# A minibinder on the surface of prephenate dehydratase

The surface we are looking at runs from the end of a helix, through a loop, onto neighbouring strands, with both ends of the chain nearby. Hydrophobic side chains sit among acidic ones here. It belongs to our target, prephenate dehydratase from a Lachnospiraceae bacterium.

The target sequence, possibly a single domain, is: MLNRIAYCGVEGAFAHIVAKKLFPDDIYVSFASFKEAYDAVVSGECERAVLPVENSYAGKVKDVVNLLDTGKLSVEGTYSFPIVQNLLGIRGSRLSDIKTVISHPKALEQCDNYIKRRGYRVTESSNTAVAAKEVLDKQDMSFAAIASLETAARYGLKVLEEKINERDDNTTTFAVVSNIKEEKEN

Our starting binder, 70 residues long, is: MTFEELFEALLEELRDEPEGRAVVERYRRRYRRRGRFTLREIRRLFRELFPFPGFNFRYERRFRALARAQ

Every structure and binding effect here comes from computation, with nothing measured. Each trial mutates the baseline, the best design so far. Mutated residues are always the binder's, and their partners are the target's.

## The flanking helices and the loop between them

We begin with Arg61→Ala + Arg64→Gly + Arg68→Leu, in the binder's fourth helix. Arg61 lies against Leu2 and forms a salt bridge with Asp26, Arg64 has no lasting partner, and Arg68 grazes Glu185. The variant's predicted bond with the target is weaker than the baseline's. No reliable pose emerges; losing positive charge beside an acidic surface may be the cost.

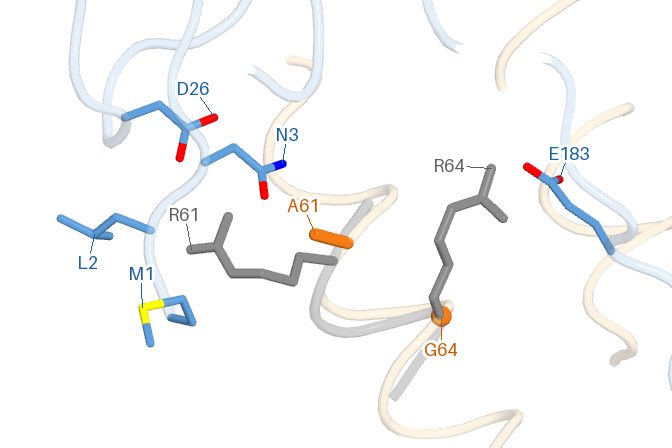
Arg61→Ala and Arg64→Gly on the earlier pose near target Leu2 and Asp26, with old side chains gray, new ones orange and target residues blue. Here and below, any dashes link polar atoms that lie close in one sampled model; the text follows the consensus of the predictions, so the two can differ.

Next comes Leu39→Ile + Phe55→Tyr. Leu39, in the third helix, rests on Glu185, while Phe55, in the following loop, just brushes Leu22. The modelled interaction is weakened. The binder finds no dependable placement, and the old contacts do not explain why such mild changes matter.

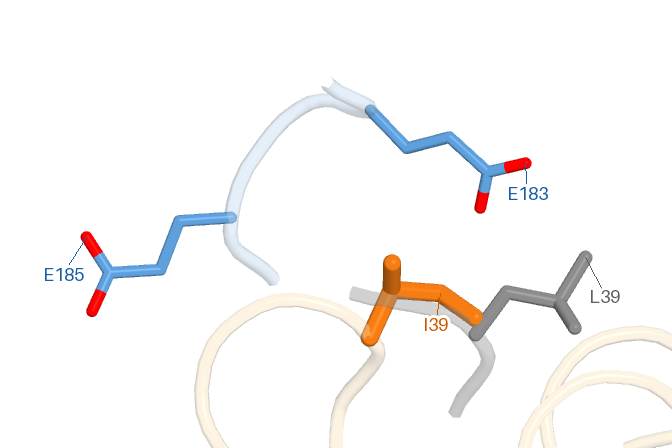
Leu39→Ile beside target Glu183 and Glu185.

Now take Glu4→Asp + Asn56→Ser + Phe57→Leu. Glu4, in the first helix, has no steady partner. In the loop, Asn56 contacts Leu22 and Pro24, and Phe57 covers Leu22 and Phe23 while hydrogen-bonding to Leu22, backbone to backbone. Together these mutations lower predicted affinity. The pose is uncertain, but smaller side chains plausibly cover this hydrophobic patch less well.

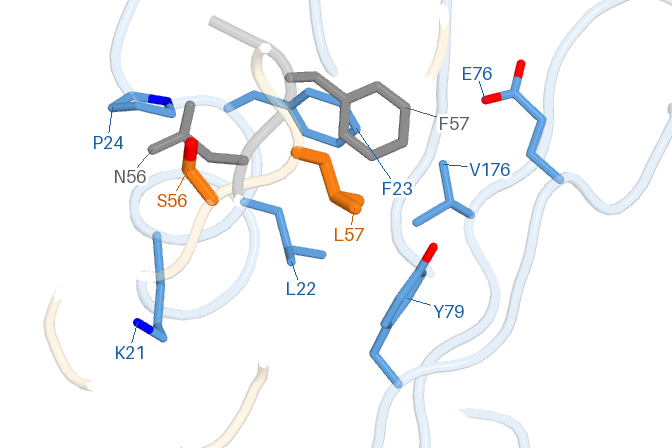
Asn56→Ser and Phe57→Leu near target Leu22, Phe23 and Pro24.

## The strand face and its neighbours

The next trial is Arg34→Glu + Arg43→Lys + Phe50→Ile. Arg34, in the second helix, makes no regular contact. In the third helix, Arg43 pairs with Glu183, and Phe50 spreads over Leu22, Val176 and the strand from Glu76 to Tyr79. This binder is predicted to be far tighter, and it becomes the baseline.

Glu34 stays free of the target, and Lys43 keeps the salt bridge. Ile50 holds the strand but releases Leu22 and Val176, while binder Phe52 and Phe55 gain backbone hydrogen bonds to Lys21. Perhaps the compact side chain lets the loop settle closer, though we cannot credit one mutation among three.

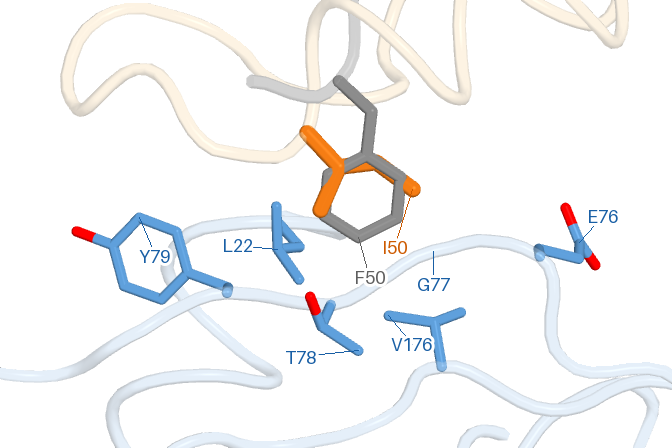
Phe50→Ile with target Leu22, Glu76 to Tyr79, and Val176.

From here we try Ile50→Phe + Asn56→Leu. Ile50 sits on that strand, and Asn56 on Leu22 and Pro24. The computed bond is much weaker than the baseline's, with no trustworthy pose. The returning ring may crowd the strand, or the loop may need asparagine's shape and polarity.

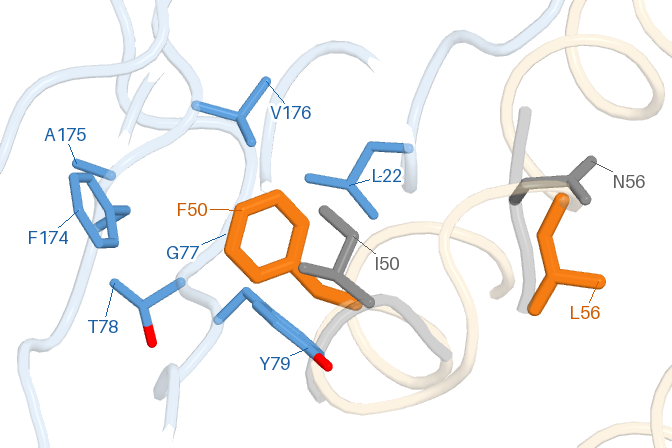
Ile50→Phe and Asn56→Leu on the earlier pose, near target Leu22, Thr78 and Tyr79.

Consider Lys43→Arg + Phe57→Leu + Glu60→Asp. Lys43 pairs with Glu183, Phe57 now reaches Arg48 as well as Leu22 and Phe23, and Glu60, in the fourth helix, forms a salt bridge with Arg48. The predicted interaction is weakened.

Asp60 keeps its bridge, but Arg43 only skims Glu183. Leu57 retains the backbone bond and the Phe23 contact, yet no longer packs against Leu22 or Arg48. Either the lost bridge or the reduced packing could be responsible.

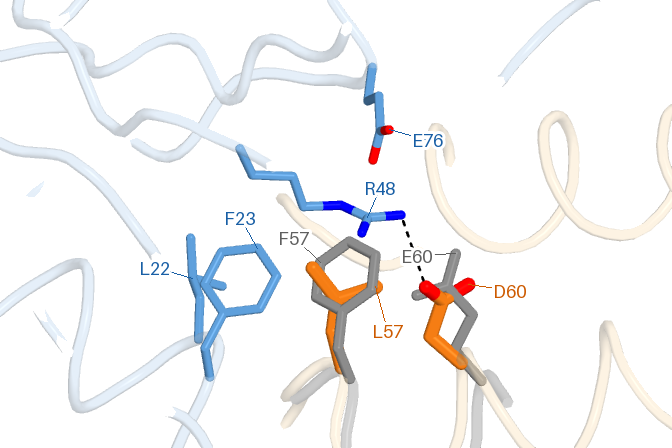
Phe57→Leu and Glu60→Asp near target Leu22, Phe23 and Arg48.

## The charged rim

We turn to Arg61→Gln + Ala67→Gly. In this baseline, Arg61 hydrogen-bonds to Asn3 and the backbone of Met1, while Ala67 has no stable contact. The pair sharply lowers predicted affinity and leaves the pose unresolved. Glutamine lacks arginine's reach and charge, and glycine may loosen the fourth helix.

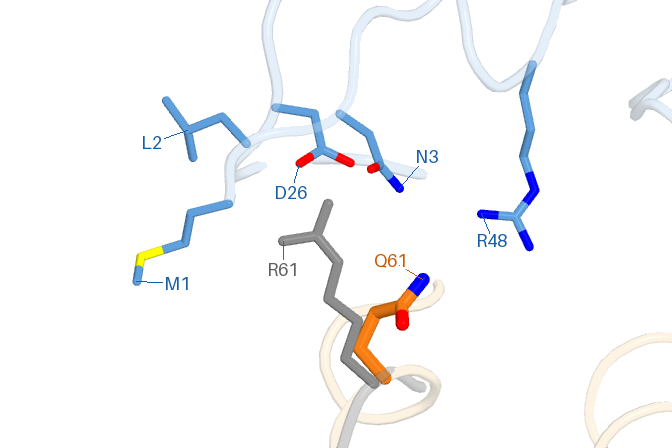
Arg61→Gln on the earlier pose, near target Met1, Asn3 and Asp26.

Then comes Leu39→Glu + Pro53→Tyr + Glu60→Tyr. Leu39 rests on Glu185 and Asn186, the loop's Pro53 bonds to Lys21 through its backbone, and Glu60 pairs with Arg48. This binder is expected to be far looser. Without a credible pose we can only infer why: an acid is placed beside an acid, the loop loses a rigid proline, and Arg48 loses its countercharge.

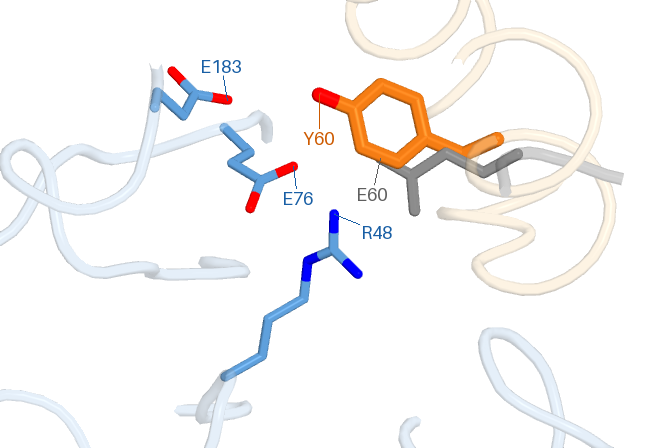
Glu60→Tyr on the earlier pose, near target Arg48 and Glu76.

Ala67→Tyr + Arg68→His changes the far end of the fourth helix, where Ala67 has no partner and Arg68 grazes Asn186. The predicted bond is much weaker than the baseline's. No convincing pose appears, and such sparse contacts do not account for the loss.

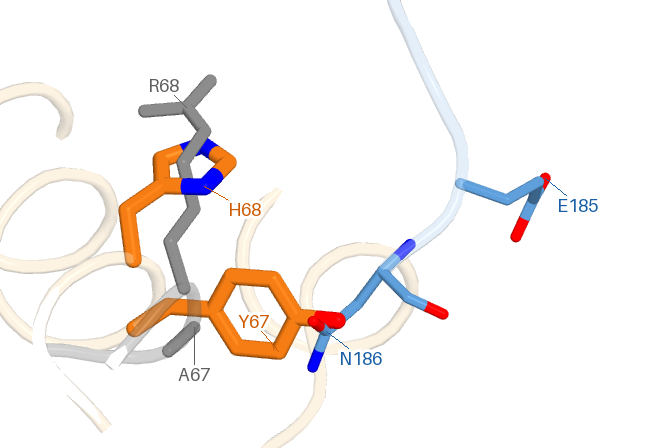
Ala67→Tyr and Arg68→His on the earlier pose, near target Glu185 and Asn186.

Now try Leu39→Pro + Glu60→Trp + Arg61→Asn. The old residues meet Glu185 and Asn186, Arg48, and Met1 and Asn3, respectively. The modelled interaction is greatly weakened, with no settled placement. Proline may disrupt the third helix, tryptophan cannot form a salt bridge, and asparagine is probably too short to stand in for arginine.

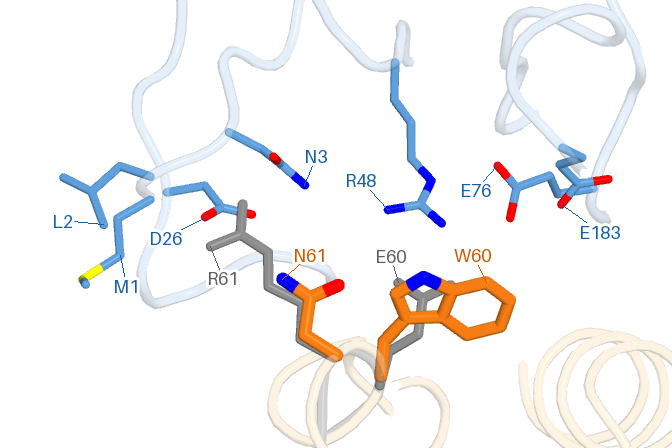
Glu60→Trp and Arg61→Asn on the earlier pose, near target Met1, Asn3 and Arg48.

## Along the third helix

Next is Arg47→Phe + Ile50→Val + Glu60→Asn. Arg47 lies against Glu76, Ile50 covers Glu76 to Tyr79, and Glu60 pairs with Arg48. These mutations lower predicted affinity by a large margin.

The binder shifts. Phe47 lands on Ser80, Pro82, Asp168 and Thr171; Val50 meets Phe81 and Pro82, with a backbone bond to Lys21; and Asn60 has no steady partner. Binder Phe57 picks up Tyr79, but Pro53 loses its bond to Lys21 and Asn56 leaves Leu22. The old residues probably helped hold the binder in register.

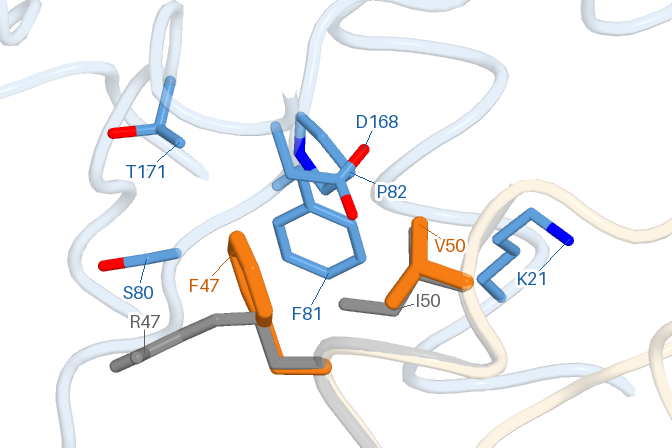
Arg47→Phe and Ile50→Val, with the old binder laid onto the new pose, near target Lys21, Phe81 and Pro82.

We move to Glu13→Gln + Lys43→Arg. Glu13, in the first helix, makes no lasting contact, and Lys43 pairs with Glu183. This binder is predicted to be tighter, and we carry both mutations forward.

Gln13 stays clear of the target, while Arg43 leans on Ile180 and forms a salt bridge with Glu185. Those contacts may help, as may shedding a negative charge near an acidic target. Arginine also appeared here in a variant predicted to be weaker, so its value may depend on the accompanying mutations.

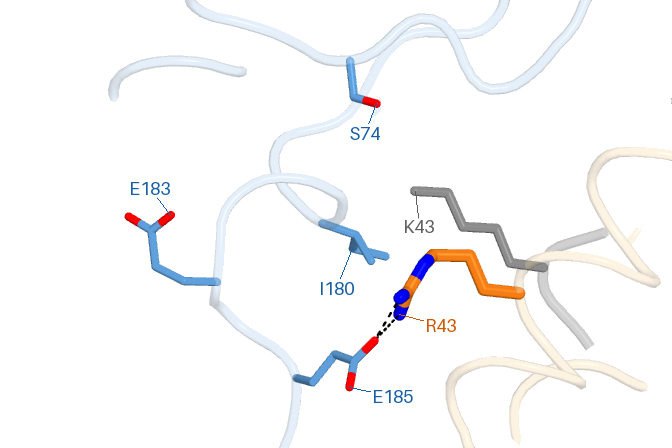
Lys43→Arg among target Ile180, Glu183 and Glu185.

## The loop over Lys21 and Leu22

Take Phe55→Tyr + Asn56→Leu. The backbone of Phe55 bonds to Lys21, and Asn56 contacts Leu22 and Pro24. The computed bond with the target is far weaker than the baseline's, and the pose is indeterminate. Tyrosine could make the same backbone bond, so the trouble may lie in the loop's shape.

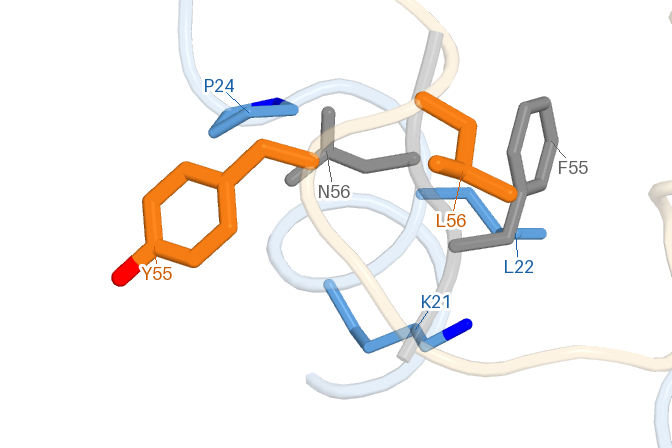
Phe55→Tyr and Asn56→Leu on the earlier pose, near target Lys21, Leu22 and Pro24.

Then we have Pro53→Met + Asn56→Ser + Phe57→Leu. Pro53 bonds to Lys21, while Asn56 and Phe57 together cover Leu22 to Pro24 and Arg48. The predicted interaction is greatly weakened, and no reliable pose forms. A more flexible loop with less packing surface is a plausible cause.

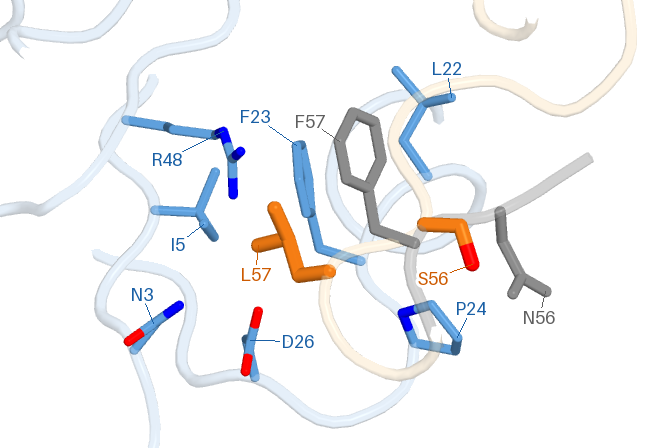
Asn56→Ser and Phe57→Leu on the earlier pose, near target Leu22, Phe23, Pro24 and Arg48.

Ile50→Phe + Asn56→Thr + Phe57→Leu changes those same two loop residues along with Ile50, which now touches Glu76, Gly77, Thr78 and Val176. The combination steeply lowers predicted affinity. The pose is again uncertain; added bulk on the strand and lost bulk over Leu22 may both contribute.

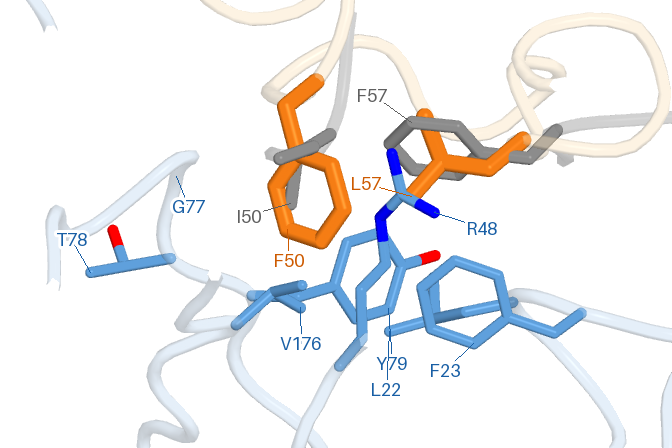
Ile50→Phe and Phe57→Leu near target Leu22, Phe23, Thr78 and Val176.

## What this surface asks of a binder

The best design overall is: MTFEELFEALLEQLRDEPEGRAVVERYRRRYRREGRFTLREIRRLFRELIPFPGFNFRYERRFRALARAQ

It differs from the start by Glu13→Gln + Arg34→Glu + Phe50→Ile, with position 43 back at arginine. Its modelled interface is confident, and its predicted binding is far stronger.

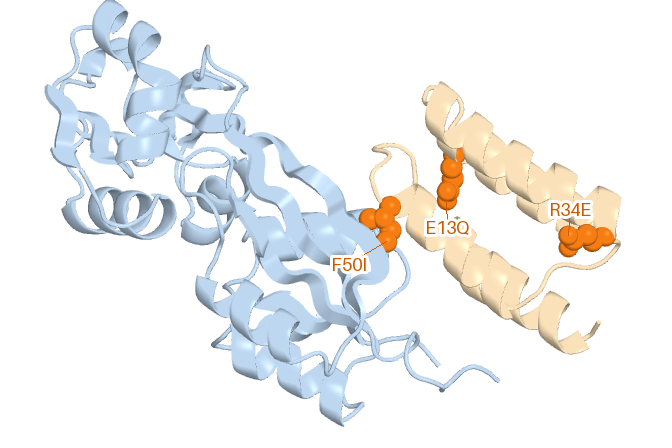
The whole final complex, with the target pale blue, the binder pale orange and side chains that differ from the start as orange spheres.

The predictions favor a compact hydrophobic isoleucine at binder position 50, against the target's strand. They favor a loop whose backbone reaches target Lys21 from Phe52, Pro53 and Phe55, with a small polar Asn56 and an aromatic Phe57 covering Leu22 to Pro24.

Around that centre, they favor complementary charges: binder Arg43, Arg47, Arg58 and Arg61 facing target Glu185, Glu76, Asp25 and Asp26, and binder Glu60 facing target Arg48.

They disfavor restoring the ring at position 50, shrinking Phe57, replacing Pro53 or Asn56, and removing the charge at 60 or 61. Because these mutations always came in groups, each preference remains an inference from the predictions.